# Reading a nanobody interface, one swap at a time

Let's start with the surface our binder covers. On the target, a loop runs through G36, I37, K38 and F39, with K38 offering a positive charge and F39 a greasy ring. Beside it lies a helix face with F75, A76 and A79. R80 and the loop from N81 to N85 form one edge, while I124 and the stretch from P132 to P134 complete the patch. So we have grease in the middle and two positive charges to satisfy.

The target is a Prolixibacteraceae protein annotated as a superfamily II DNA or RNA helicase, and the chain here may be only one domain of it. The binder is a nanobody, a single antibody domain that grips mainly through three loops, CDR1, CDR2 and CDR3. Everything here, poses and outcomes alike, is computed by a structure prediction model; no assay has measured any of it. Residues are numbered sequentially along each chain shown.

Target sequence: MKDDNGWEIVSTYSTKEAVDDGFLVKVDSKASEEAGIKFPVYLTRAAWDKYVEVPKGMEQLQNVSGRLWDVLYMFAFHARNVSSNFLQYDFISYLPDEGNWEPNEKLETPENRLNRLVTLKAVIQAQDFDDPSPAIFIMKPNED

Starting nanobody: EVQLVESGGGLVQAGGSLRLSCVASGIPVEYYLLAWYRQPPGNERDWVATIQGELIFYADSVKGRFTVSRDNAKNTLYLQMNSLEPEDTATYYCWDNENKIWGQGTLVTVSS

Co-folded model of the target and the binder:
């Protein structure tokens, strides 16, 4: 990319590049619209792999579309009361009890160790450097 | 076919208020992702606020001072601008994100 004087901005990393490189996952518009969201939605690879991809051993109980819907629906639900371009929100994710806990996760109840209360972060910002239209970026709270 | 017509701009002193209107035709404002942008003189267009159903988001620079609303019966999107500052001087545009259509813009000038 280039700045206003035609010089290339070498350190800039675009949304398109992040998707092409696998660091972001662009949510299919049909899936986000089913959750009531017409904004373009991106998840970081880290959030996608943990909370949308079906964990090994849970394939008979879970599917990608249902897990994705939970992430998106709870975003939309919590966003109703936000007057900012930033929010954190919680949702429940089924995850194997294998000691793979992260700081943004806690037990919902002691009786069901597969139910984790997960905090995610969402930022609304320009979709890309050359596209000022707003998009939603969903990630773990410690990501950038 | 799809048209967005802004109005309500004008000259106002700092600390004052204005309400901008964006009358839509060809789309229902209730269902569509619509936005306000502004272009200060000699600068790029900046995002101001976006509305889609009950989802409303604001740029940090206008948070707490600007409010987006709509009137579905009049098919009109509004931008209420309070506590205006000279930095808010710009041409304000309504944007239909789904059809990629801009309105013609309405000029807001905030004098000190």
């Amino acid at each position: 990319m280039k700045d206003d004087n035609g010089w290339e901005i070498v350190s800039t990393y675009s949304t398109k590049e992040a998707v092409d490189d696998g660091f972001l996952v662009k949510v299919d518009s049909k899936a986000s619209e089913e959750a009531g969201i017409k904004f373009p939605v991106y998840l970081t690879r880290a959030a996608w792999d943990k909370y949308v991809e079906v964990p090994k051993g849970m394939e008979q109980l879970q599917n990608v579309s249902g897990r994705l819907w939970d992430v998106l629906y709870m975003f939309a639900f919590h966003a109703r009361n936000v007057s900012s371009n930033f929010l954190q929100y919680d949702f429940i994710s089924y995850l194997p009890d294998e000691g793979n806990w992260e700081p943004n996760e806690k037990l919902e109840t002691p009786e069901n160790r597969l139910n984790r209360l997960v905090t995610l972060k969402a930022v609304i910002q320009a979709q890309d450097f050359d596209d000022p239209s707003p998009a939603i970026f969903i990630m773990k709270p410690n990501e950038d | 076919e799809v048209q967005l017509v802004e109005s309500g701009g004008g000259l106002v002193q700092a600390g004052g208020s204005l309400r901008l209107s964006c009358v839509a035709s060809g789309i229902p404002v209730e269902y569509y992702l619509l936005a306000w942008y502004r272009q200060p003189p000699g600068n790029e267009r900046d995002w101001v606020a976006t509305i889609q159903g009950e989802l409303i988001f604001y740029a940090d620079s206008v948070k707490g001072r600007f409010t987006v609303s709509r009137d579905n019966a009049k098919n009109t999107l509004y931008l209420q601008m309070n506590s205006l500052e000279p930095e808010d001087t710009a041409t304000y545009y309504c944007w239909d994100n789904e059809n990629k259509i801009w309105g013609q813009g309405t000029l807001v000038t905030v004098s000190s």

In the starting pose, L33, L55 and F57 of the binder cover the greasy centre. E98 pairs with K38, E54 pairs with R80, and Q52 hydrogen-bonds to the loop's backbone. Each mutant below is built on the running best, which at first is this starting design.

## 1. L33H

Our first swap puts histidine at binder position 33, in CDR1. The mutant is far less likely to bind, by the model. In the running best, L33 rests against K38 and F39 of the target. With H33 the model no longer settles on a binding pose, so there are no new contacts to read. A likely reason is polarity: histidine is a poorer partner for F39's greasy ring than leucine.

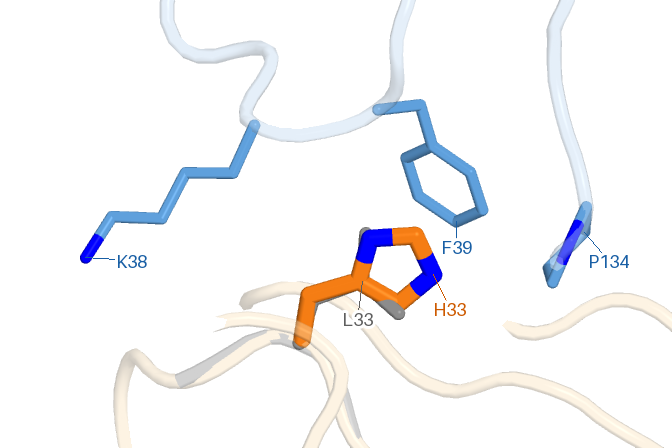
Close-up of L33H laid onto the earlier design's pose, near target residues K38, F39 and P134, with the old side chain gray, the new one orange and the target blue. Only one of the repeated predictions is pictured each time, with dashes for its possible hydrogen bonds; the description keeps to bonds found in a majority of the models.

## 2. Q52M

Now CDR2, where glutamine 52 becomes methionine. By the model, this mutant is far less likely to bind than the running best. Q52's side chain hydrogen-bonds to the backbone of G36 and K38, and also lies against K38 and F39. Methionine can still offer grease, but it cannot replace those hydrogen bonds, which probably explains why the predicted pose is lost.

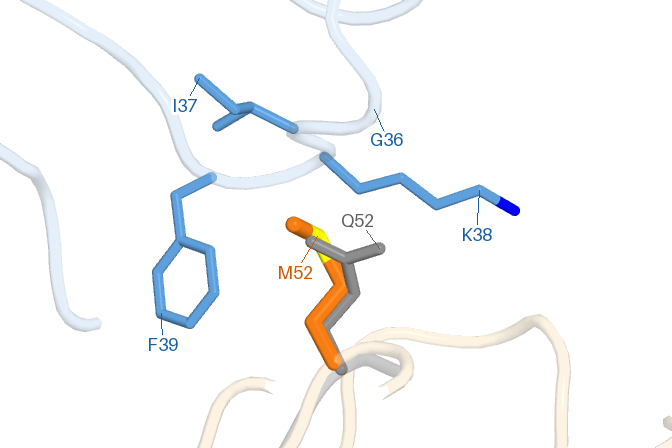
Close-up of Q52M laid onto the earlier design's pose, with target residues G36, I37, K38 and F39.

## 3. E54L

Still in CDR2, we trade glutamate 54 for leucine. Again the model makes the mutant far less likely to bind. E54 forms a salt bridge with the target's R80, negative against positive. Leucine has no charge, so R80 loses its partner, and that is the plausible cause. No trustworthy placement of L54 comes back.

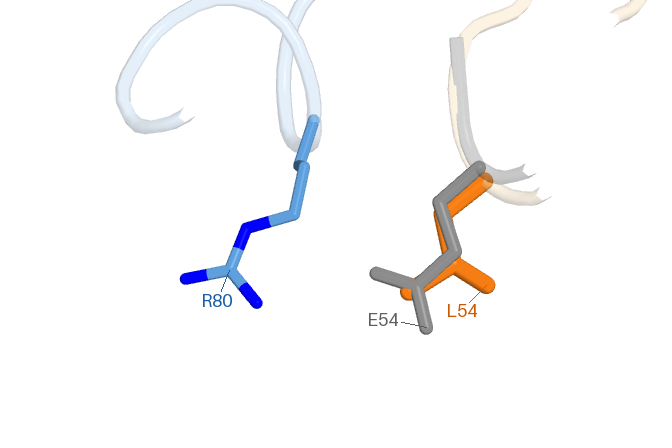
Close-up of E54L beside target residue R80.

## 4. L33Y/L55W

Here two swaps arrive together: tyrosine at 33 in CDR1 and tryptophan at 55 in CDR2. The pair is far less likely to bind, by the model. L33 covers K38 and F39; L55 nestles against F39, A76 and A79. Both newcomers are much bulkier than leucine, so crowding is a fair guess. The double mutant has no reliable pose, and it cannot tell us which swap does the harm.

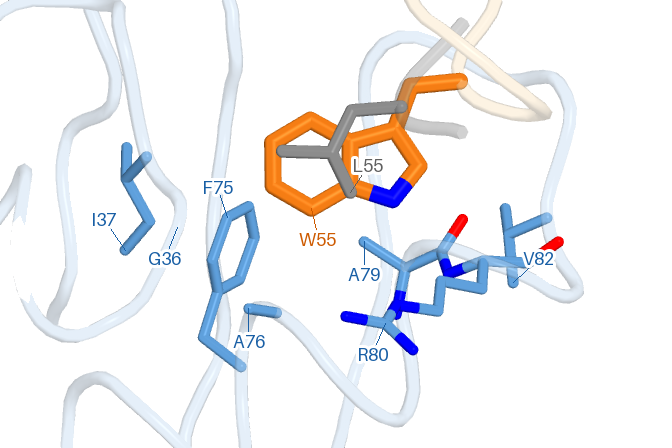
Close-up of L55W, with target residues G36, I37, F75, A76, A79, R80 and V82.

## 5. Y31Q/F57Y

Next, Y31 in CDR1 becomes glutamine, and F57 in CDR2 becomes tyrosine. How does it fare? Far less likely to bind, says the model. Y31 reaches K38 through a backbone hydrogen bond, while F57 sits among F39, A79 and I124. Tyrosine keeps the ring but adds a polar hydroxyl in greasy company, which may hurt. With the pose gone and both positions altered, the blame stays unassigned.

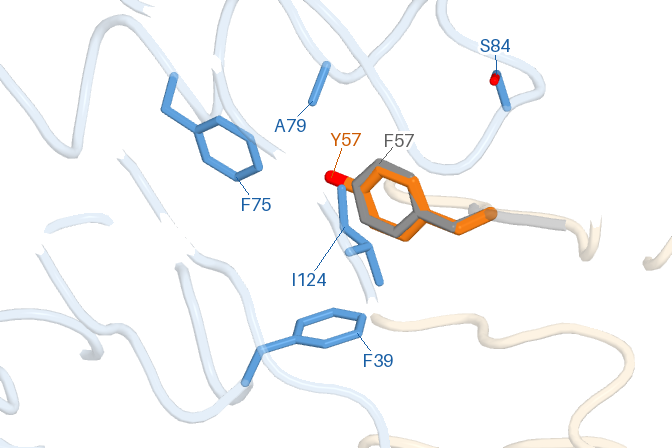
Close-up of F57Y laid onto the earlier design's pose, with target residues F39, F75, A79, S84 and I124.

## 6. Y31D

We return to position 31 alone, this time with aspartate. This mutant is more likely to bind, by the model, and becomes the running best. The listed contact does not change: residue 31 still hydrogen-bonds to K38 through its own backbone. What differs is the side chain, now negative in the neighbourhood of a lysine. That charge may help, though no salt bridge appears, so the contacts alone don't explain the gain.

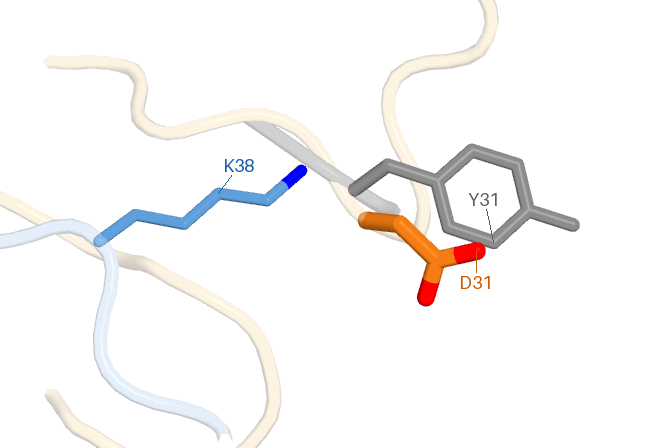
Close-up of Y31D near target residue K38.

## 7. E98Y

On to CDR3, where glutamate 98 turns into tyrosine. The model rates the mutant far less likely to bind than the running best, which keeps its place. E98 lies against K38 and forms a salt bridge with it. Tyrosine could still offer a surface to lean on, but not the negative charge, and losing that charge is the simplest reading. The confident pose disappears.

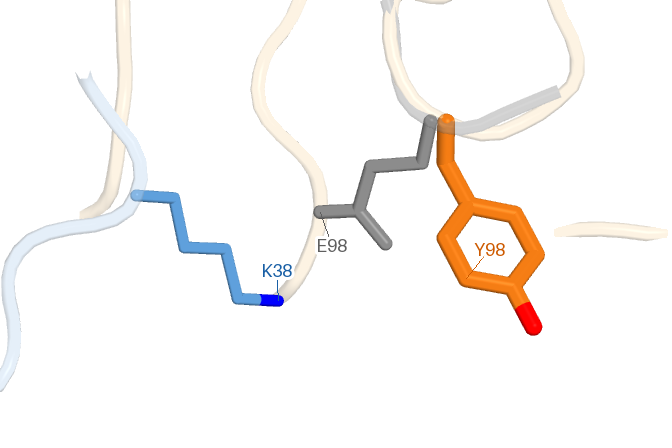
Close-up of E98Y laid onto the earlier design's pose, beside target residue K38.

## 8. L55V/F57D

Two CDR2 swaps now: valine at 55 and aspartate at 57. Together they leave the binder far less likely to bind, by the model. In the running best, L55 touches F39 and A79, and F57 touches F39 and I124. A charged aspartate is an awkward replacement for a ring in such greasy surroundings. That is an inference, though, because L55V travels with it and no dependable pose remains to inspect.

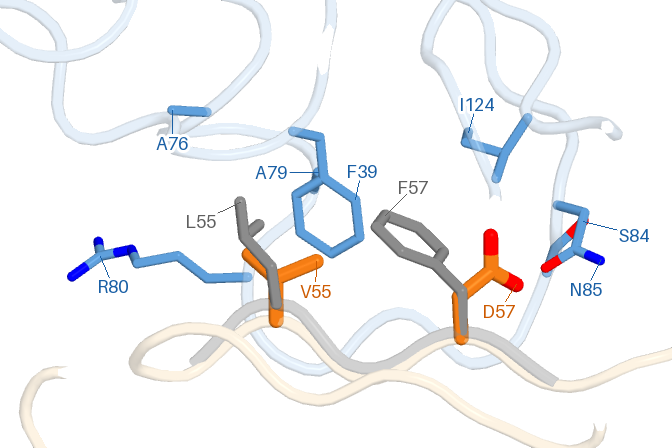
Close-up of L55V and F57D laid onto the earlier design's pose, with target residues F39, A76, A79, R80, S84, N85 and I124.

## 9. Y32E/F57W

This mutant pairs a CDR1 swap, tyrosine 32 to glutamate, with a CDR2 swap, phenylalanine 57 to tryptophan. By the model it is far less likely to bind. Y32 only grazes K38, whereas F57 is well engaged with F39 and I124. Tryptophan is larger than phenylalanine and may not fit the same space. Still, the predicted pose collapses for the pair, not for either swap on its own.

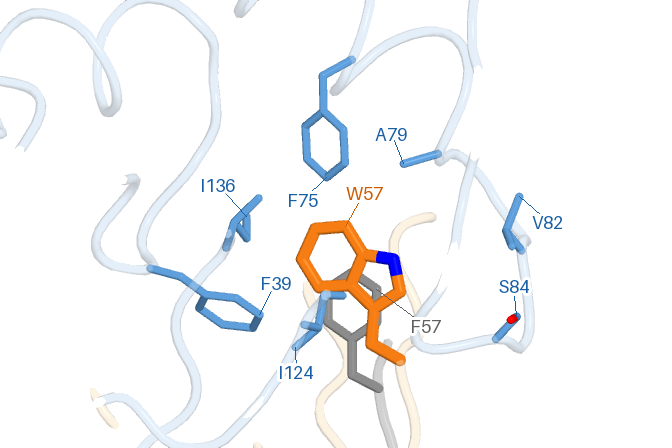
Close-up of F57W, with target residues F39, F75, A79, V82, S84, I124 and I136.

## 10. L55F/F57Y

We stay in CDR2 and swap both greasy neighbours, L55 to phenylalanine and F57 to tyrosine. The verdict from the model is far less likely to bind. The contacts at stake are L55 with F39 and A79, and F57 with F39 and I124. This pair adds both bulk and a polar hydroxyl, either of which could disturb the packing. The model offers no firm pose to separate them.

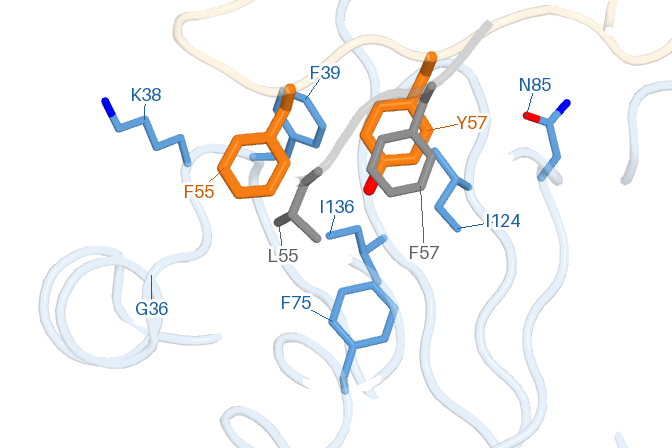
Close-up of L55F and F57Y, with target residues G36, K38, F39, F75, N85, I124 and I136.

## 11. Y32N

Position 32 in CDR1 gets asparagine, by itself. This one is about as likely to bind as before, by the model, so the running best stays put. Tyrosine 32 makes only slight contact with K38, and so does asparagine. Elsewhere the binder's D60 picks up a hydrogen bond to N85, without a visible benefit overall. A side chain that does little at the interface can probably be exchanged cheaply.

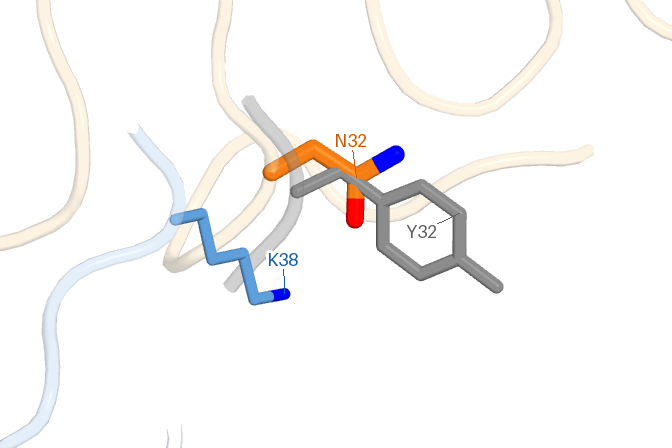
Close-up of Y32N near target residue K38.

## 12. L33M/Y58S

Now methionine at 33 in CDR1, together with serine at 58 in CDR2. The double mutant is more likely to bind, by the model, and we carry both swaps forward. M33 keeps the contacts of L33 with K38 and F39, as one greasy side chain for another plausibly should. Y58 had a backbone hydrogen bond to N85. S58 instead uses its side chain to bond to the backbone of S83, and its backbone bonds with that of S84. We can't say which swap earns the gain.

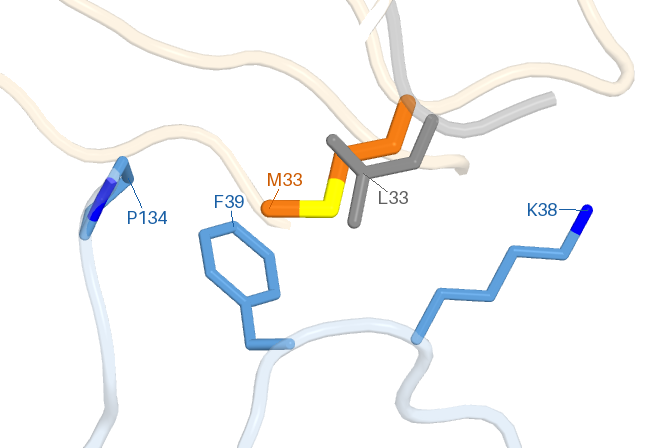
Close-up of L33M, with target residues K38, F39 and P134.

## 13. F57E/N97R

This time glutamate replaces F57 in CDR2, and arginine replaces N97 in CDR3. The model finds the mutant far less likely to bind. F57 is surrounded by F39, F75, A79 and I124, while N97 makes only passing contact with S133. A charge placed in that greasy setting is the likelier problem, but N97R is never tested apart from it. No pose survives with confidence.

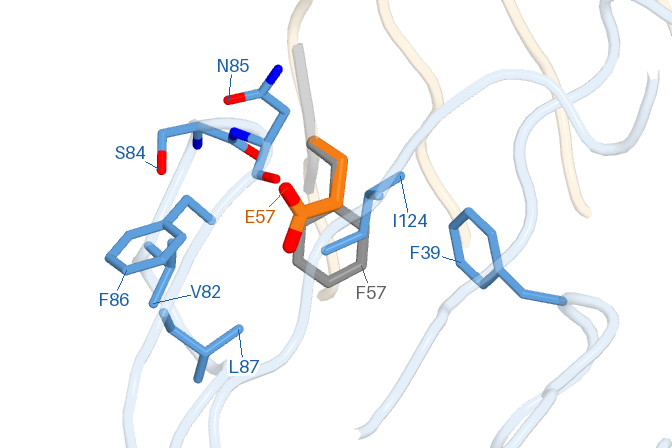
Close-up of F57E laid onto the earlier design's pose, with target residues F39, V82, S84, N85, F86, L87 and I124.

## 14. L55G/E98K

Glycine goes in at 55 in CDR2, and lysine at 98 in CDR3. Far less likely to bind, by the model. L55 covers I37, F39 and A79; glycine has no side chain to do so. E98 holds a salt bridge with K38; a lysine there would set positive against positive. Each swap looks costly on paper, and the failed pose doesn't divide the loss between them.

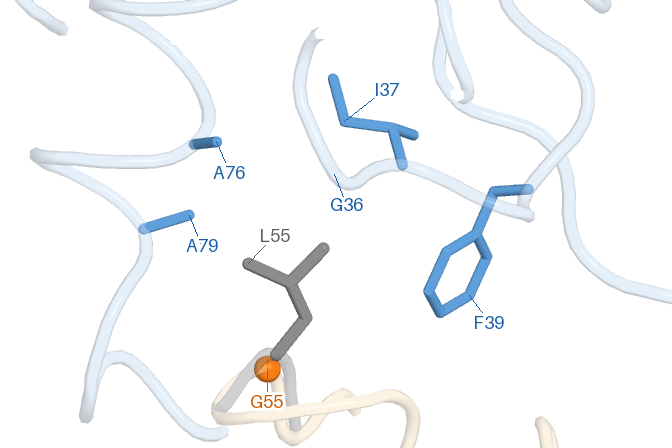
Close-up of L55G laid onto the earlier design's pose, with target residues G36, I37, F39, A76 and A79.

## 15. E54N/E98Y

Both of the binder's acidic contacts change here: E54 in CDR2 to asparagine and E98 in CDR3 to tyrosine. The model calls the mutant far less likely to bind. E54 pairs with R80, and E98 with K38. Neither replacement carries a negative charge, so both salt bridges would go, a reasonable explanation for the missing pose. E98Y was already harmful alone; E54N's own share is unknown.

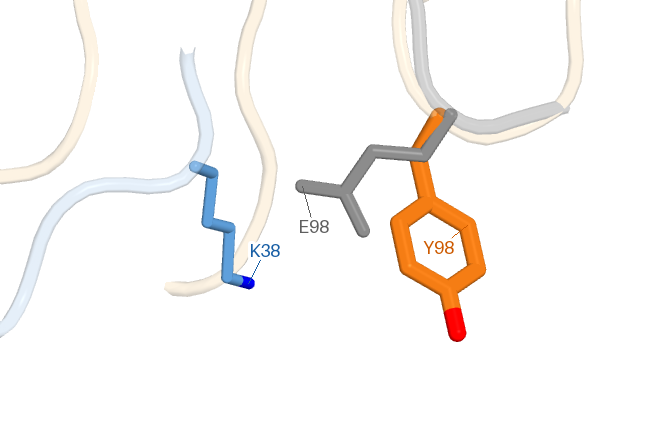
Close-up of E98Y laid onto the earlier design's pose, beside target residue K38.

## 16. L55W

Tryptophan returns at 55, now as a single swap. By the model, the mutant is far less likely to bind than the running best. L55 sits against I37, F39 and A79, and the model finds no settled arrangement for W55. Since nothing else changes, the loss belongs to this swap. Tryptophan's extra bulk is the probable trouble.

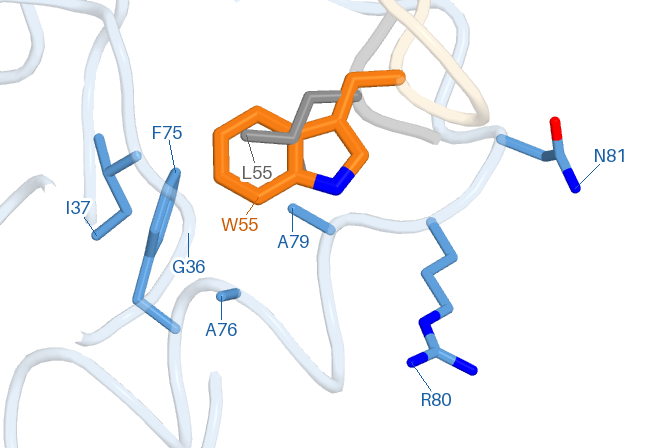
Close-up of L55W, with target residues G36, I37, F75, A76, A79, R80 and N81.

## 17. Y32L/E98D

Leucine enters at 32 in CDR1, and aspartate at 98 in CDR3. The model makes this pair more likely to bind, so it becomes the running best. D98 keeps both the contact and the salt bridge with K38, as its negative charge would suggest. L32 just brushes K38, where Y32 had no steady contact. S58 gains a backbone hydrogen bond to N85, yet F57 loses F75 and A79, and K63 loses S84. The tally doesn't clearly explain the gain, and the two swaps share it.

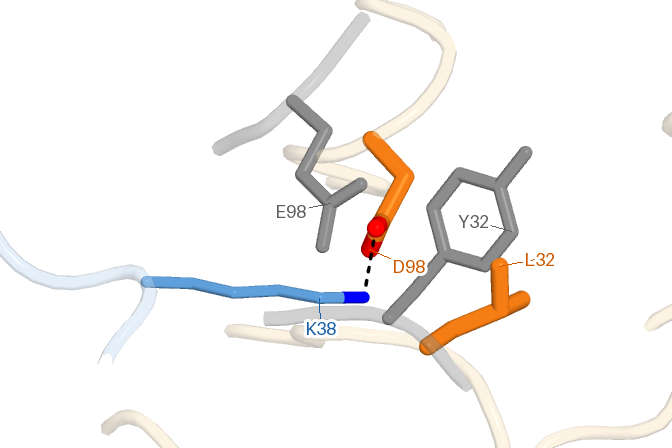
Close-up of Y32L and E98D near target residue K38.

## 18. F57M/S58N

Two CDR2 neighbours change: F57 to methionine and S58 to asparagine. The outcome is far less likely to bind, by the model. F57 packs against F39 and I124, and S58 hydrogen-bonds to N85 through its backbone. Methionine is greasy but lacks an aromatic ring, which may matter beside F39. As a pair without a credible pose, they leave the cause open.

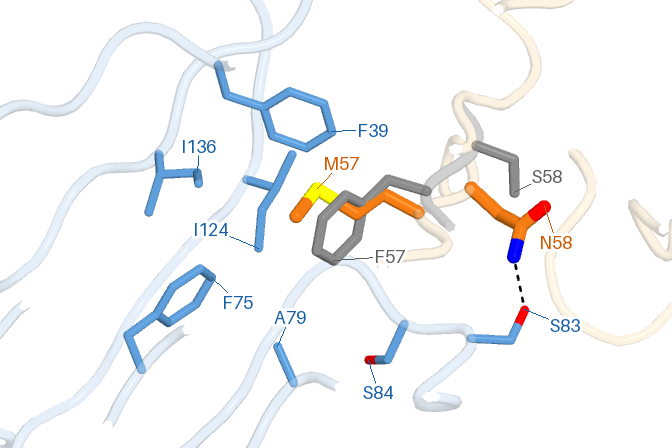
Close-up of F57M and S58N, with target residues F39, F75, A79, S83, S84, I124 and I136.

## What this target wants from a binder

The overall best is therefore the mutant from round 17, which carries Y31D, Y32L, L33M, Y58S and E98D. By the model, it is far more likely to bind than the starting design.

Best design: EVQLVESGGGLVQAGGSLRLSCVASGIPVEDLMLAWYRQPPGNERDWVATIQGELIFSADSVKGRFTVSRDNAKNTLYLQMNSLEPEDTATYYCWDNDNKIWGQGTLVTVSS

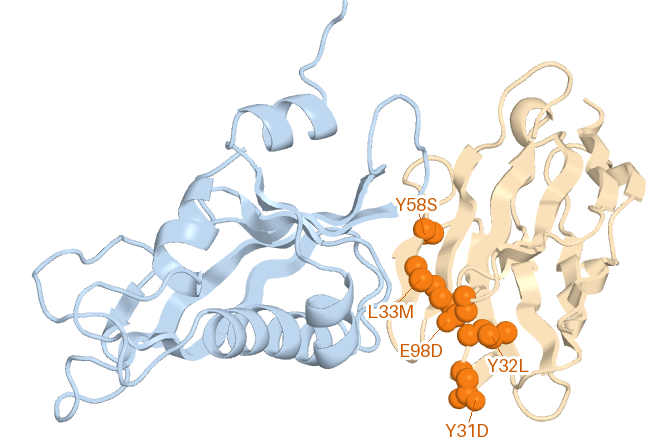
The whole final complex, with the target pale blue, the binder pale orange, and the side chains that differ from the start as orange spheres.

What do the predictions favor? First, matched charge. Position 98 wants a negative side chain facing K38: glutamate and aspartate both keep the salt bridge, while tyrosine alone loses the pose. Position 54 wants its glutamate for R80; leucine alone fails, and asparagine fails in company. At 31, aspartate helps by itself, though its contacts don't show why.

Second, a hydrogen-bonding side chain at 52. Glutamine reaches the backbone of G36 and K38, and methionine is no substitute.

Third, grease of the right size. Position 33 accepts leucine or methionine over K38 and F39, but not histidine. Leucine is the only residue at 55 that keeps a pose. Tryptophan fails there alone; glycine, valine and phenylalanine fail only in pairs, so their verdicts are softer. Phenylalanine at 57 has the same standing: tyrosine, tryptophan, methionine, aspartate and glutamate all fail, but always alongside another swap. The cautious choice is to leave it alone.

Finally, there is room to explore at the margins. Position 32 barely meets the target and tolerates asparagine, and leucine is welcome there alongside E98D. Serine at 58 works alongside L33M, bonding near S83 to N85. Avoid putting polar or oversized groups into the greasy centre, and avoid leaving K38 or R80 without its negative partner. These are the model's preferences, and whether any of these nanobodies really binds remains unknown.